# Reading a minibinder interface on a phage P1-related protein

The target is a phage P1-related protein from bacteria, and the chain used here may be just one domain of it.

Target sequence: MSLPGWLPPLEELKAYGGDFSRYLEAIYQIFCTDFVESKLEFAGKRLALKRHPVIQGKEATFWHMISEGDDEAERLPDLRRSERIRWPKPIIENAADSALKVWREPKGSGHRLLIWFAEAQYLVVLDERKDYILPWTAYPVEREHQQRKLEKRWEQYSEGN

The starting design, an 89-residue minibinder: MPRLRYRPDEPPSAELAERLARRLLEYSESVAGLDVQLSVALQFSAEALRDVANVLKSGGRLSAEEVRTFRRYARLARRFERQVEERLA

Predicted starting complex, target first:
Amino acid sequence: MSLPGWLPPLEELKAYGGDFSRYLEAIYQIFCTDFVESKLEFAGKRLALKRHPVIQGKEATFWHMISEGDDEAERLPDLRRSERIRWPKPIIENAADSALKVWREPKGSGHRLLIWFAEAQYLVVLDERKDYILPWTAYPVEREHQQRKLEKRWEQYSEGN
Amino acid sequence: MPRLRYRPDEPPSAELAERLARRLLEYSESVAGLDVQLSVALQFSAEALRDVANVLKSGGRLSAEEVRTFRRYARLARRFERQVEERLA
């Protein structure tokens, strides 16, 4: 058995008959339940949300979670990320589980926290601020060489030191 | 399917935004069974253009951000056309 019992099922577009507008609203409600209406903590800091820019009445963190692309002009909804919208919260909550590899990396003048779920091929990225954490993005990492890079980064930054 | 005729630097107008949105929805339907990710991207982009059209139809002026949004999706429409043509070829 490789996947933990706390990992919820995918939220698939197919269940909505391919109607993306209905699907988008449904996954946004899941996001609201998991990140707007709940009080999550990680590493002794509360989680907050990046609100701006607000697009279609939805926060920037939501769009970061379901979209692919590093350029605002190229950022579009991604179904592989969208269908896993239920995953970031339980992964954050269960970060002590041995199935998860957690580490901290420098990013600009601050840090990022990464939670790598190798068995599910899924990465959660959190942006660490002085007094709070912003969930930043989360996505599948299915290519083997990218997975190997993540493993090496975990080893490097977990070297304890 | 004939290519859309417009310039990417053309000023936003309700008529242009609606025309682009309608064509993107048509493209979305044509590739829905071939490339569901492209179909979703087309549908999402069409809705963004409709939002711009609705502001203009109500007599509003677009903010600088809304103008940039219009130009983004108008440029993406060209890229989407090429992708759809590739899928249908």
């Amino acid at each position: 058995m490789s996947l933990p019992g706390w990992l919820p099922p995918l939220e698939e577009l197919k269940a909505y008959g391919g109607d993306f507008s209905r699907y988008l609203e449904a996954i946004y409600q899941i996001f609201c339940t998991d990140f707007v209406e709940s009080k999550l903590e990680f590493a002794g800091k509360r989680l907050a949300l990046k609100r701006h820019p607000v697009i279609q009445g939805k926060e920037a963190t939501f769009w970061h979670m379901i979209s692919e692309g590093d350029d605002e002009a190229e950022r579009l909804p991604d179904l592989r990320r969208s269908e896993r919208i239920r995953w970031p919260k339980p992964i954050i909550e269960n970060a002590a589980d041995s199935a998860l590899k957690v580490w901290r990396e420098p990013k600009g003048s601050g840090h990022r926290l990464l939670i790598w779920f190798a068995e599910a091929q899924y990465l959660v990225v959190l942006d660490e601020r002085k007094d709070y954490i912003l969930p930043w993005t989360a996505y599948p990492v299915e290519r083997e060489h990218q997975q190997r890079k993540l493993e090496k980064r975990w080893e490097q930054y977990s070297e304890g030191n | 399917m004939p290519r859309l005729r417009y310039r990417p630097d053309e000023p936003p107008s309700a008529e242009l935004a609606e025309r682009l949105a309608r064509r993107l929805l048509e493209y979305s339907e044509s590739v829905a069974g071939l490339d569901v990710q492209l179909s979703v991207a087309l549908q999402f982009s069409a809705e963004a253009l409709r939002d711009v059209a609705n502001v203009l139809k109500s007599g509003g002026r677009l903010s600088a951000e809304e103008v940039r949004t219009f130009r983004r999706y108008a440029r993406l429409a060209r890229r989407f056309e090429r992708q759809v043509e590739e899928r249908l070829a």

The site combines helices and loops. Target residues F20, W63, L76, P77 and L79 offer a hydrophobic surface, the loops at G18–D19 and R75–D78 offer polar backbone groups, and E74 adds a negative charge.

The starting binder meets this site with its second and third helices. On helix 2, V36, V40 and F44 cover the hydrophobic surface, while Q37 and Q43 hydrogen-bond to the target's backbone. On helix 3, R72, R79 and F80 meet target A73, E74 and L76, respectively.

Each design in this ranked series is compared with the parent sequence, meaning the best one so far. All structures and effects on binding come from computation, not measurement.

## 1. R72→V

With R72→V in binder helix 3, computed binding stays about level. The arginine rests against target A73, and valine touches both A73 and E74. Elsewhere, binder Q37 and F44 pick up contacts with target D78 and Q56, respectively, while binder Q43 loses its hydrogen bond to the backbone of target F20. These shifts may offset one another. The parent sequence keeps R72.

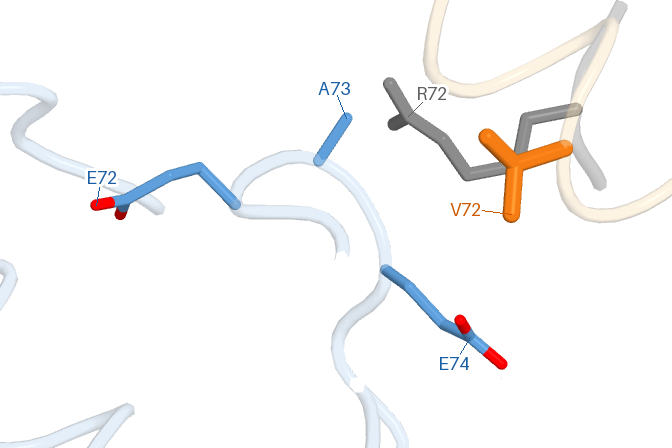
R72→V beside target E72, A73 and E74, with the old side chain in gray, the new one in orange and target residues in blue. These views use one predicted model apiece and draw its polar contacts as dashes; a bond that most other predictions lack is treated as absent in the text.

## 2. F44→M

The mutation F44→M in helix 2 makes the modelled interaction weaker. The phenylalanine ring lies among target F20, W63, L76 and P77. The methionine design cannot be placed reliably on the target, so its contacts are unknown. Methionine is also hydrophobic, but a flexible chain is probably a poor substitute for a broad, rigid ring here. F44 stays.

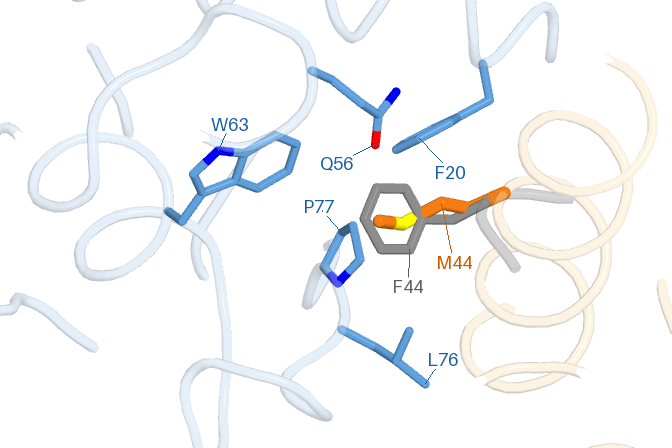
F44→M with target F20, Q56, W63, L76 and P77.

## 3. E47→M

E47→M, about one turn further along helix 2, sends computed binding sharply up. The glutamate has no lasting partner on the target, whereas methionine lies against target S21. A carboxylate is costly to strip of water unless something compensates, so the gain may come from removing the charge as well as from adding a contact. This design becomes the parent sequence.

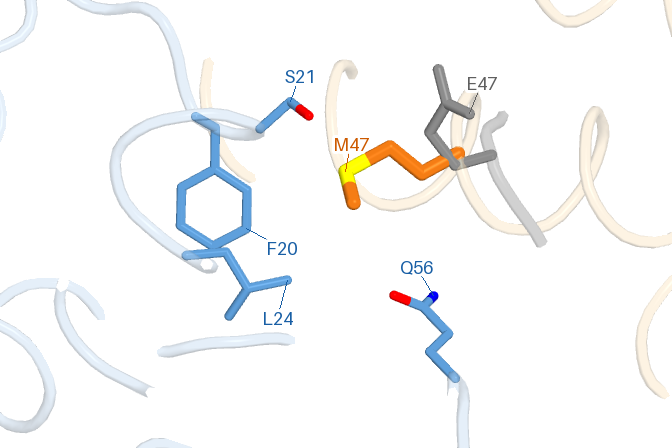
E47→M with target F20, S21, L24 and Q56.

## 4. Y73→F

The design carrying Y73→F in helix 3 is superior by the score. The tyrosine only grazes target R75 and L76, and phenylalanine grazes L76 alone, so the contacts do not explain the gain. One possibility is that a ring without a hydroxyl is better suited to the neighbourhood of a leucine. F73 is carried forward with M47.

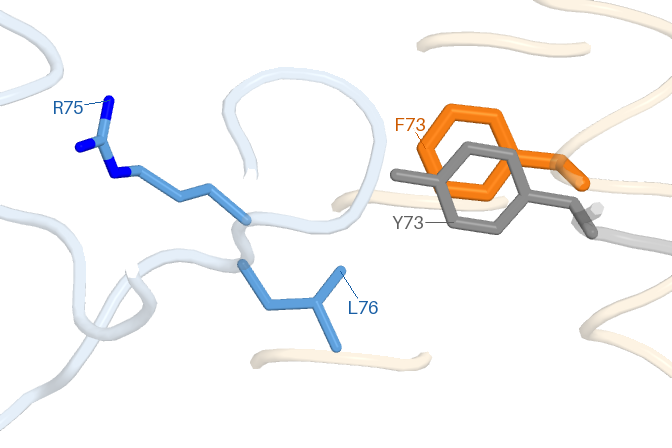
Y73→F beside target R75 and L76.

## 5. M47→E

M47→E returns glutamate to helix 2, and the modelled interaction gets much weaker. The contact with target S21 disappears, and the glutamate again finds no stable partner. This mirrors design 3 and shows that the preference for methionine holds with binder F73 present. M47 is retained.

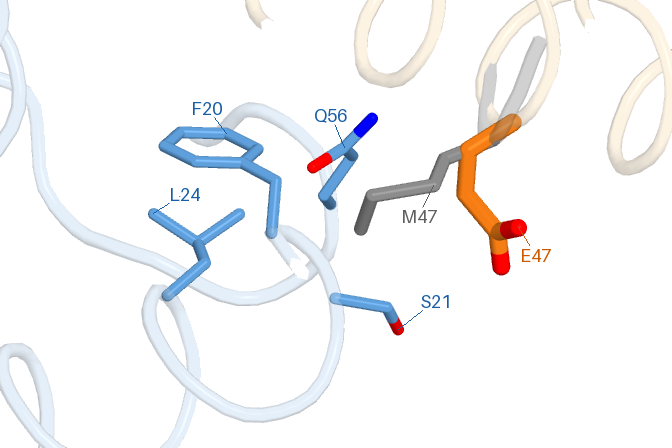
M47→E with target F20, S21, L24 and Q56.

## 6. E65→D

Shortening an acidic side chain in helix 3 with E65→D leaves the design about equal by the score. Glutamate brushes target V54 and I55, while aspartate makes no consistent contact. Binder R72 trades its contact with target A73 for a salt bridge to E74, and binder F73 settles against target L76, without a clear net benefit. The parent sequence is unchanged.

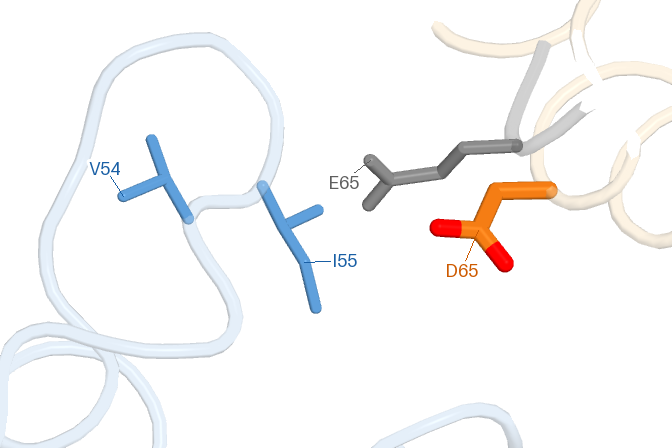
E65→D near target V54 and I55.

## 7. V40→F

Computed binding goes down steeply with V40→F in helix 2. In the parent sequence, the valine touches target F20, and phenylalanine extends this reach to Y23, P77, D78 and L79. Binder M47 also gains target F20 and L24, and binder R79 forms a salt bridge with target E74.

However, binder Q43 loses its hydrogen bonds to the backbone of target G18 and F20, and binder F44 parts from target L76. The bulky ring plausibly acts as a wedge, disturbing the fit of its neighbours. More contacts need not mean a better interface, and V40 stays.

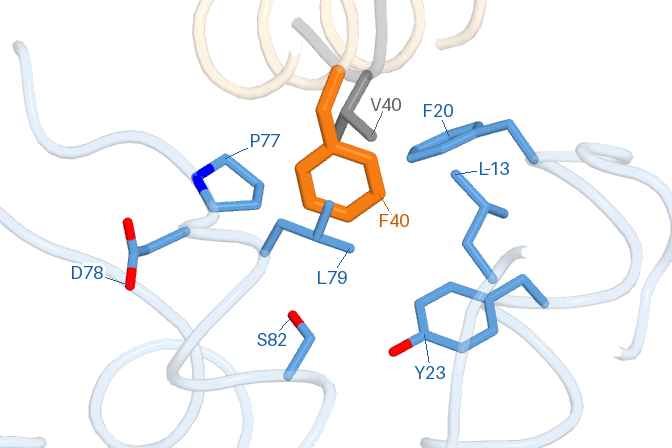
V40→F among target F20, Y23, P77, D78 and L79.

## 8. Q37→R

Q37→R, also in helix 2, is inferior by the score. Glutamine hydrogen-bonds to the backbone of target P77 and L79, whereas arginine does not engage the target in any settled way. A new contact between binder M47 and target L24 does not make up the difference. An amide can both donate and accept hydrogen bonds, while the longer arginine side chain only donates, which may explain the mismatch. The parent sequence keeps Q37.

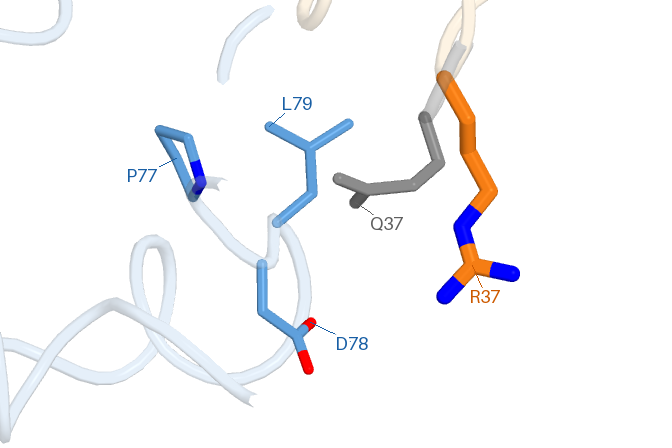
Q37→R beside target P77, D78 and L79.

## 9. Q43→Y

When helix 2 carries Q43→Y, the modelled interaction becomes far weaker. The glutamine leans on target F20 and hydrogen-bonds to the backbone of G18 and F20. No trustworthy arrangement of the complex emerges for tyrosine. Its large, stiff ring presumably cannot put a polar group where the amide sits. The mutation is dropped.

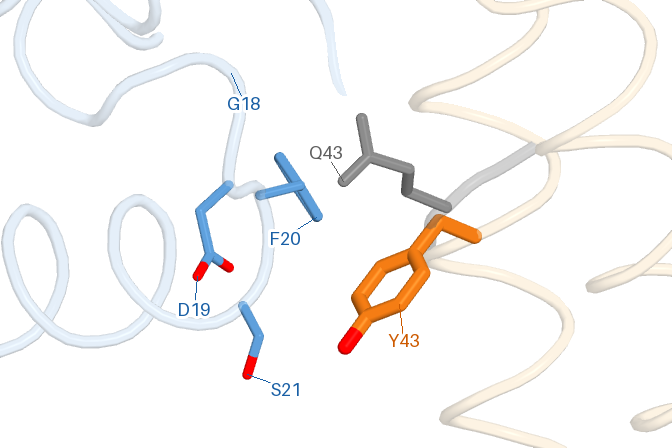
Q43→Y with target G18, D19, F20 and S21.

## 10. F44→Y

F44→Y adds a hydroxyl to the ring on helix 2, and computed binding is essentially unchanged. Tyrosine meets the same target residues as phenylalanine: F20, W63, L76 and P77. Together with design 2, this suggests that the aromatic ring is what matters and that the hydroxyl is simply tolerated. F44 remains in the parent sequence.

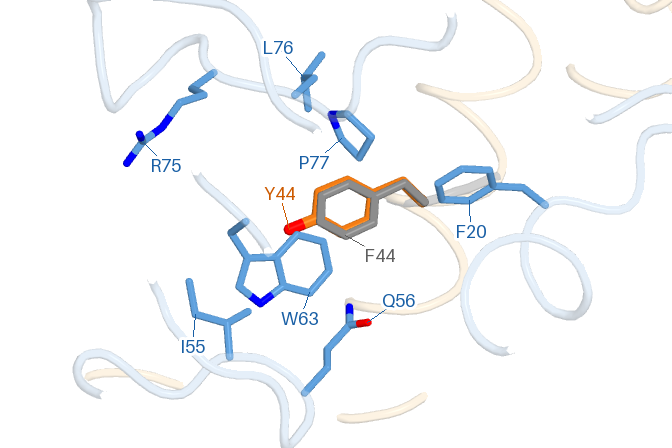
F44→Y among target F20, W63, L76 and P77.

## 11. A41→T

With A41→T in helix 2, the modelled interaction gets stronger. Alanine and threonine both make only glancing contact with target L76, but binder F73 now sits firmly against that leucine. The larger side chain may act indirectly by steadying nearby packing. This is at best a partial explanation, since the same F73 contact appears in design 6 without a gain. T41 joins M47 and F73 in the parent sequence.

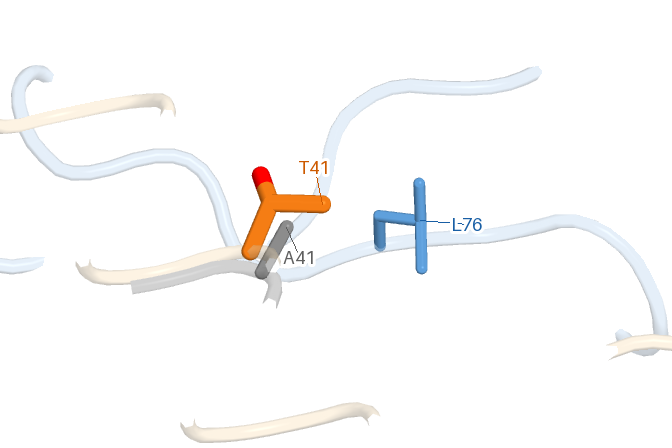
A41→T next to target L76.

## 12. V40→F

V40→F, now with T41 beside it in the binder, is far inferior by the score. Where valine meets only target F20, the ring again also reaches Y23, P77, D78 and L79. Binder M47 moves from target S21 to F20 and L24, and binder Q43 loses its hydrogen bond to the backbone of target G18. That bond is lost in both phenylalanine designs, supporting the inference that bulk here displaces useful interactions along the helix. Valine is kept.

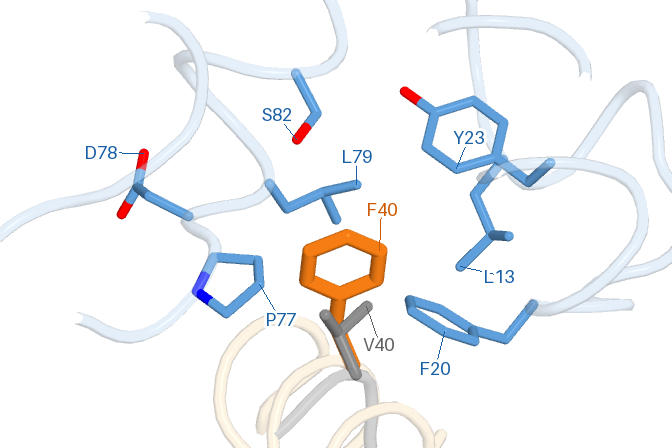
V40→F with target L13, F20, Y23, P77, D78, L79 and S82.

## 13. Q37→M

The helix 2 mutation Q37→M brings computed binding down by a large margin. Methionine lies against target L79, but the glutamine's hydrogen bonds to the backbone of P77 and L79 are gone. Because the side chains are similar in length, the missing amide is the likely cause. Q37 stays.

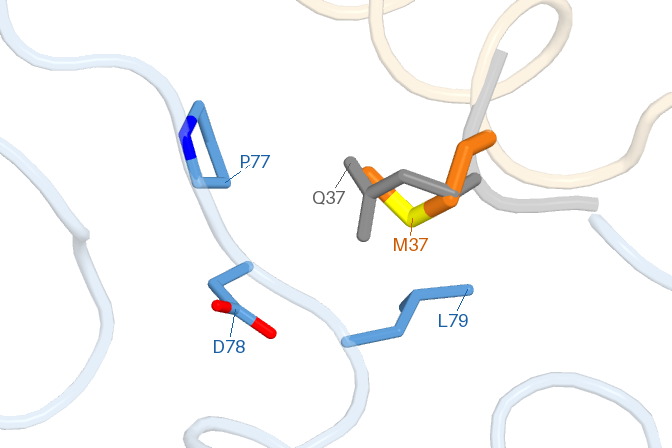
Q37→M beside target P77, D78 and L79.

## 14. V36→I

After V36→I in helix 2, the modelled interaction is about as strong as before. Isoleucine preserves the valine's contact with target L79 and also reaches L13. There seems to be room for an extra carbon on this hydrophobic patch, but little reward for it. The parent sequence retains V36.

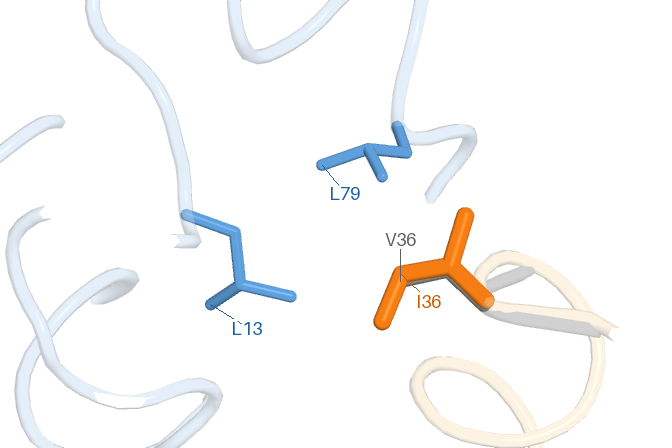
V36→I with target L13 and L79.

## 15. E65→K

E65→K reverses a charge on helix 3, and computed binding holds roughly steady. Glutamate skims target I55, and lysine skims V54 and I55. As neither aspartate nor lysine makes much difference, this position probably lies too far out on the rim for its charge to matter. E65 is left in place.

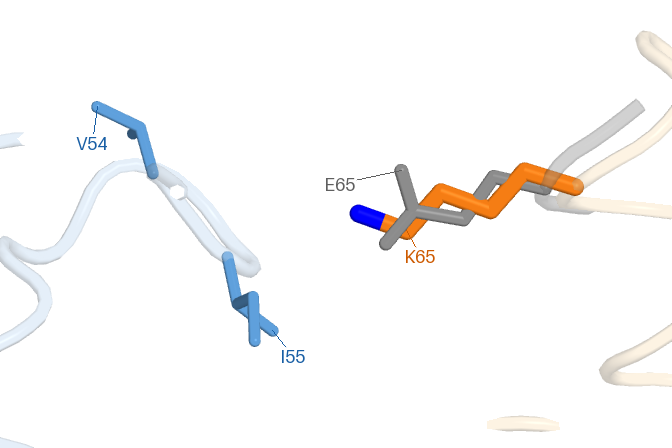
E65→K near target V54 and I55.

## 16. Q37→N

Q37→N in helix 2 leaves the modelled interaction much weaker. Asparagine retains an amide, yet it loses the hydrogen bonds to the backbone of target P77 and L79 and makes only faint contact with L79. Being one methylene shorter, it probably cannot reach. Read alongside arginine and methionine, it suggests that this position needs both the amide and the length of glutamine, which is retained.

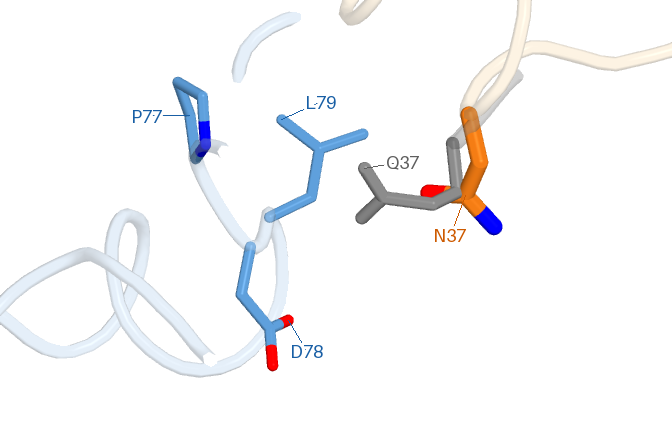
Q37→N beside target P77, D78 and L79.

## The final design and what the target favors

The best of the series is design 11, which carries A41→T, E47→M and Y73→F. It is far superior to the start by the score, and its interface is predicted with confidence.

Final sequence: MPRLRYRPDEPPSAELAERLARRLLEYSESVAGLDVQLSVTLQFSAMALRDVANVLKSGGRLSAEEVRTFRRFARLARRFERQVEERLA

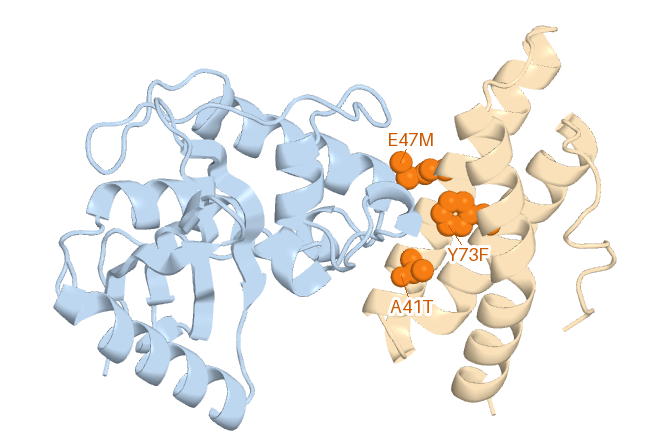
The whole final complex, with the target in pale blue, the binder in pale orange and the side chains that differ from the start as orange spheres.

The predictions favor a binder whose helix 2 combines closely fitted hydrophobic side chains with hydrogen bonds to the target's backbone. Binder Q37 bonds to target P77 and L79, and binder Q43 to target G18 and F20. Binder position 44 does best with an aromatic ring, phenylalanine or tyrosine, against target F20, W63, L76 and P77. A compact valine suits position 40 beside target F20, and either valine or isoleucine serves at position 36 beside target L79.

Around this core, the predictions strongly prefer methionine to glutamate at binder position 47, next to target S21. Near target L76, they prefer threonine to alanine at binder position 41 and phenylalanine to tyrosine at 73. Binder R72 ends with a salt bridge to target E74 and hydrogen bonds to the backbone of A73 and E74, although valine does about as well in the starting background. Binder position 65 accepts either charge.

The changes to avoid in the binder, by these predictions, are arginine, methionine or asparagine at 37, phenylalanine at 40, tyrosine at 43, methionine at 44 and glutamate at 47. Extra hydrophobic contact does not appear to pay when it comes at the cost of the glutamines' hydrogen bonds.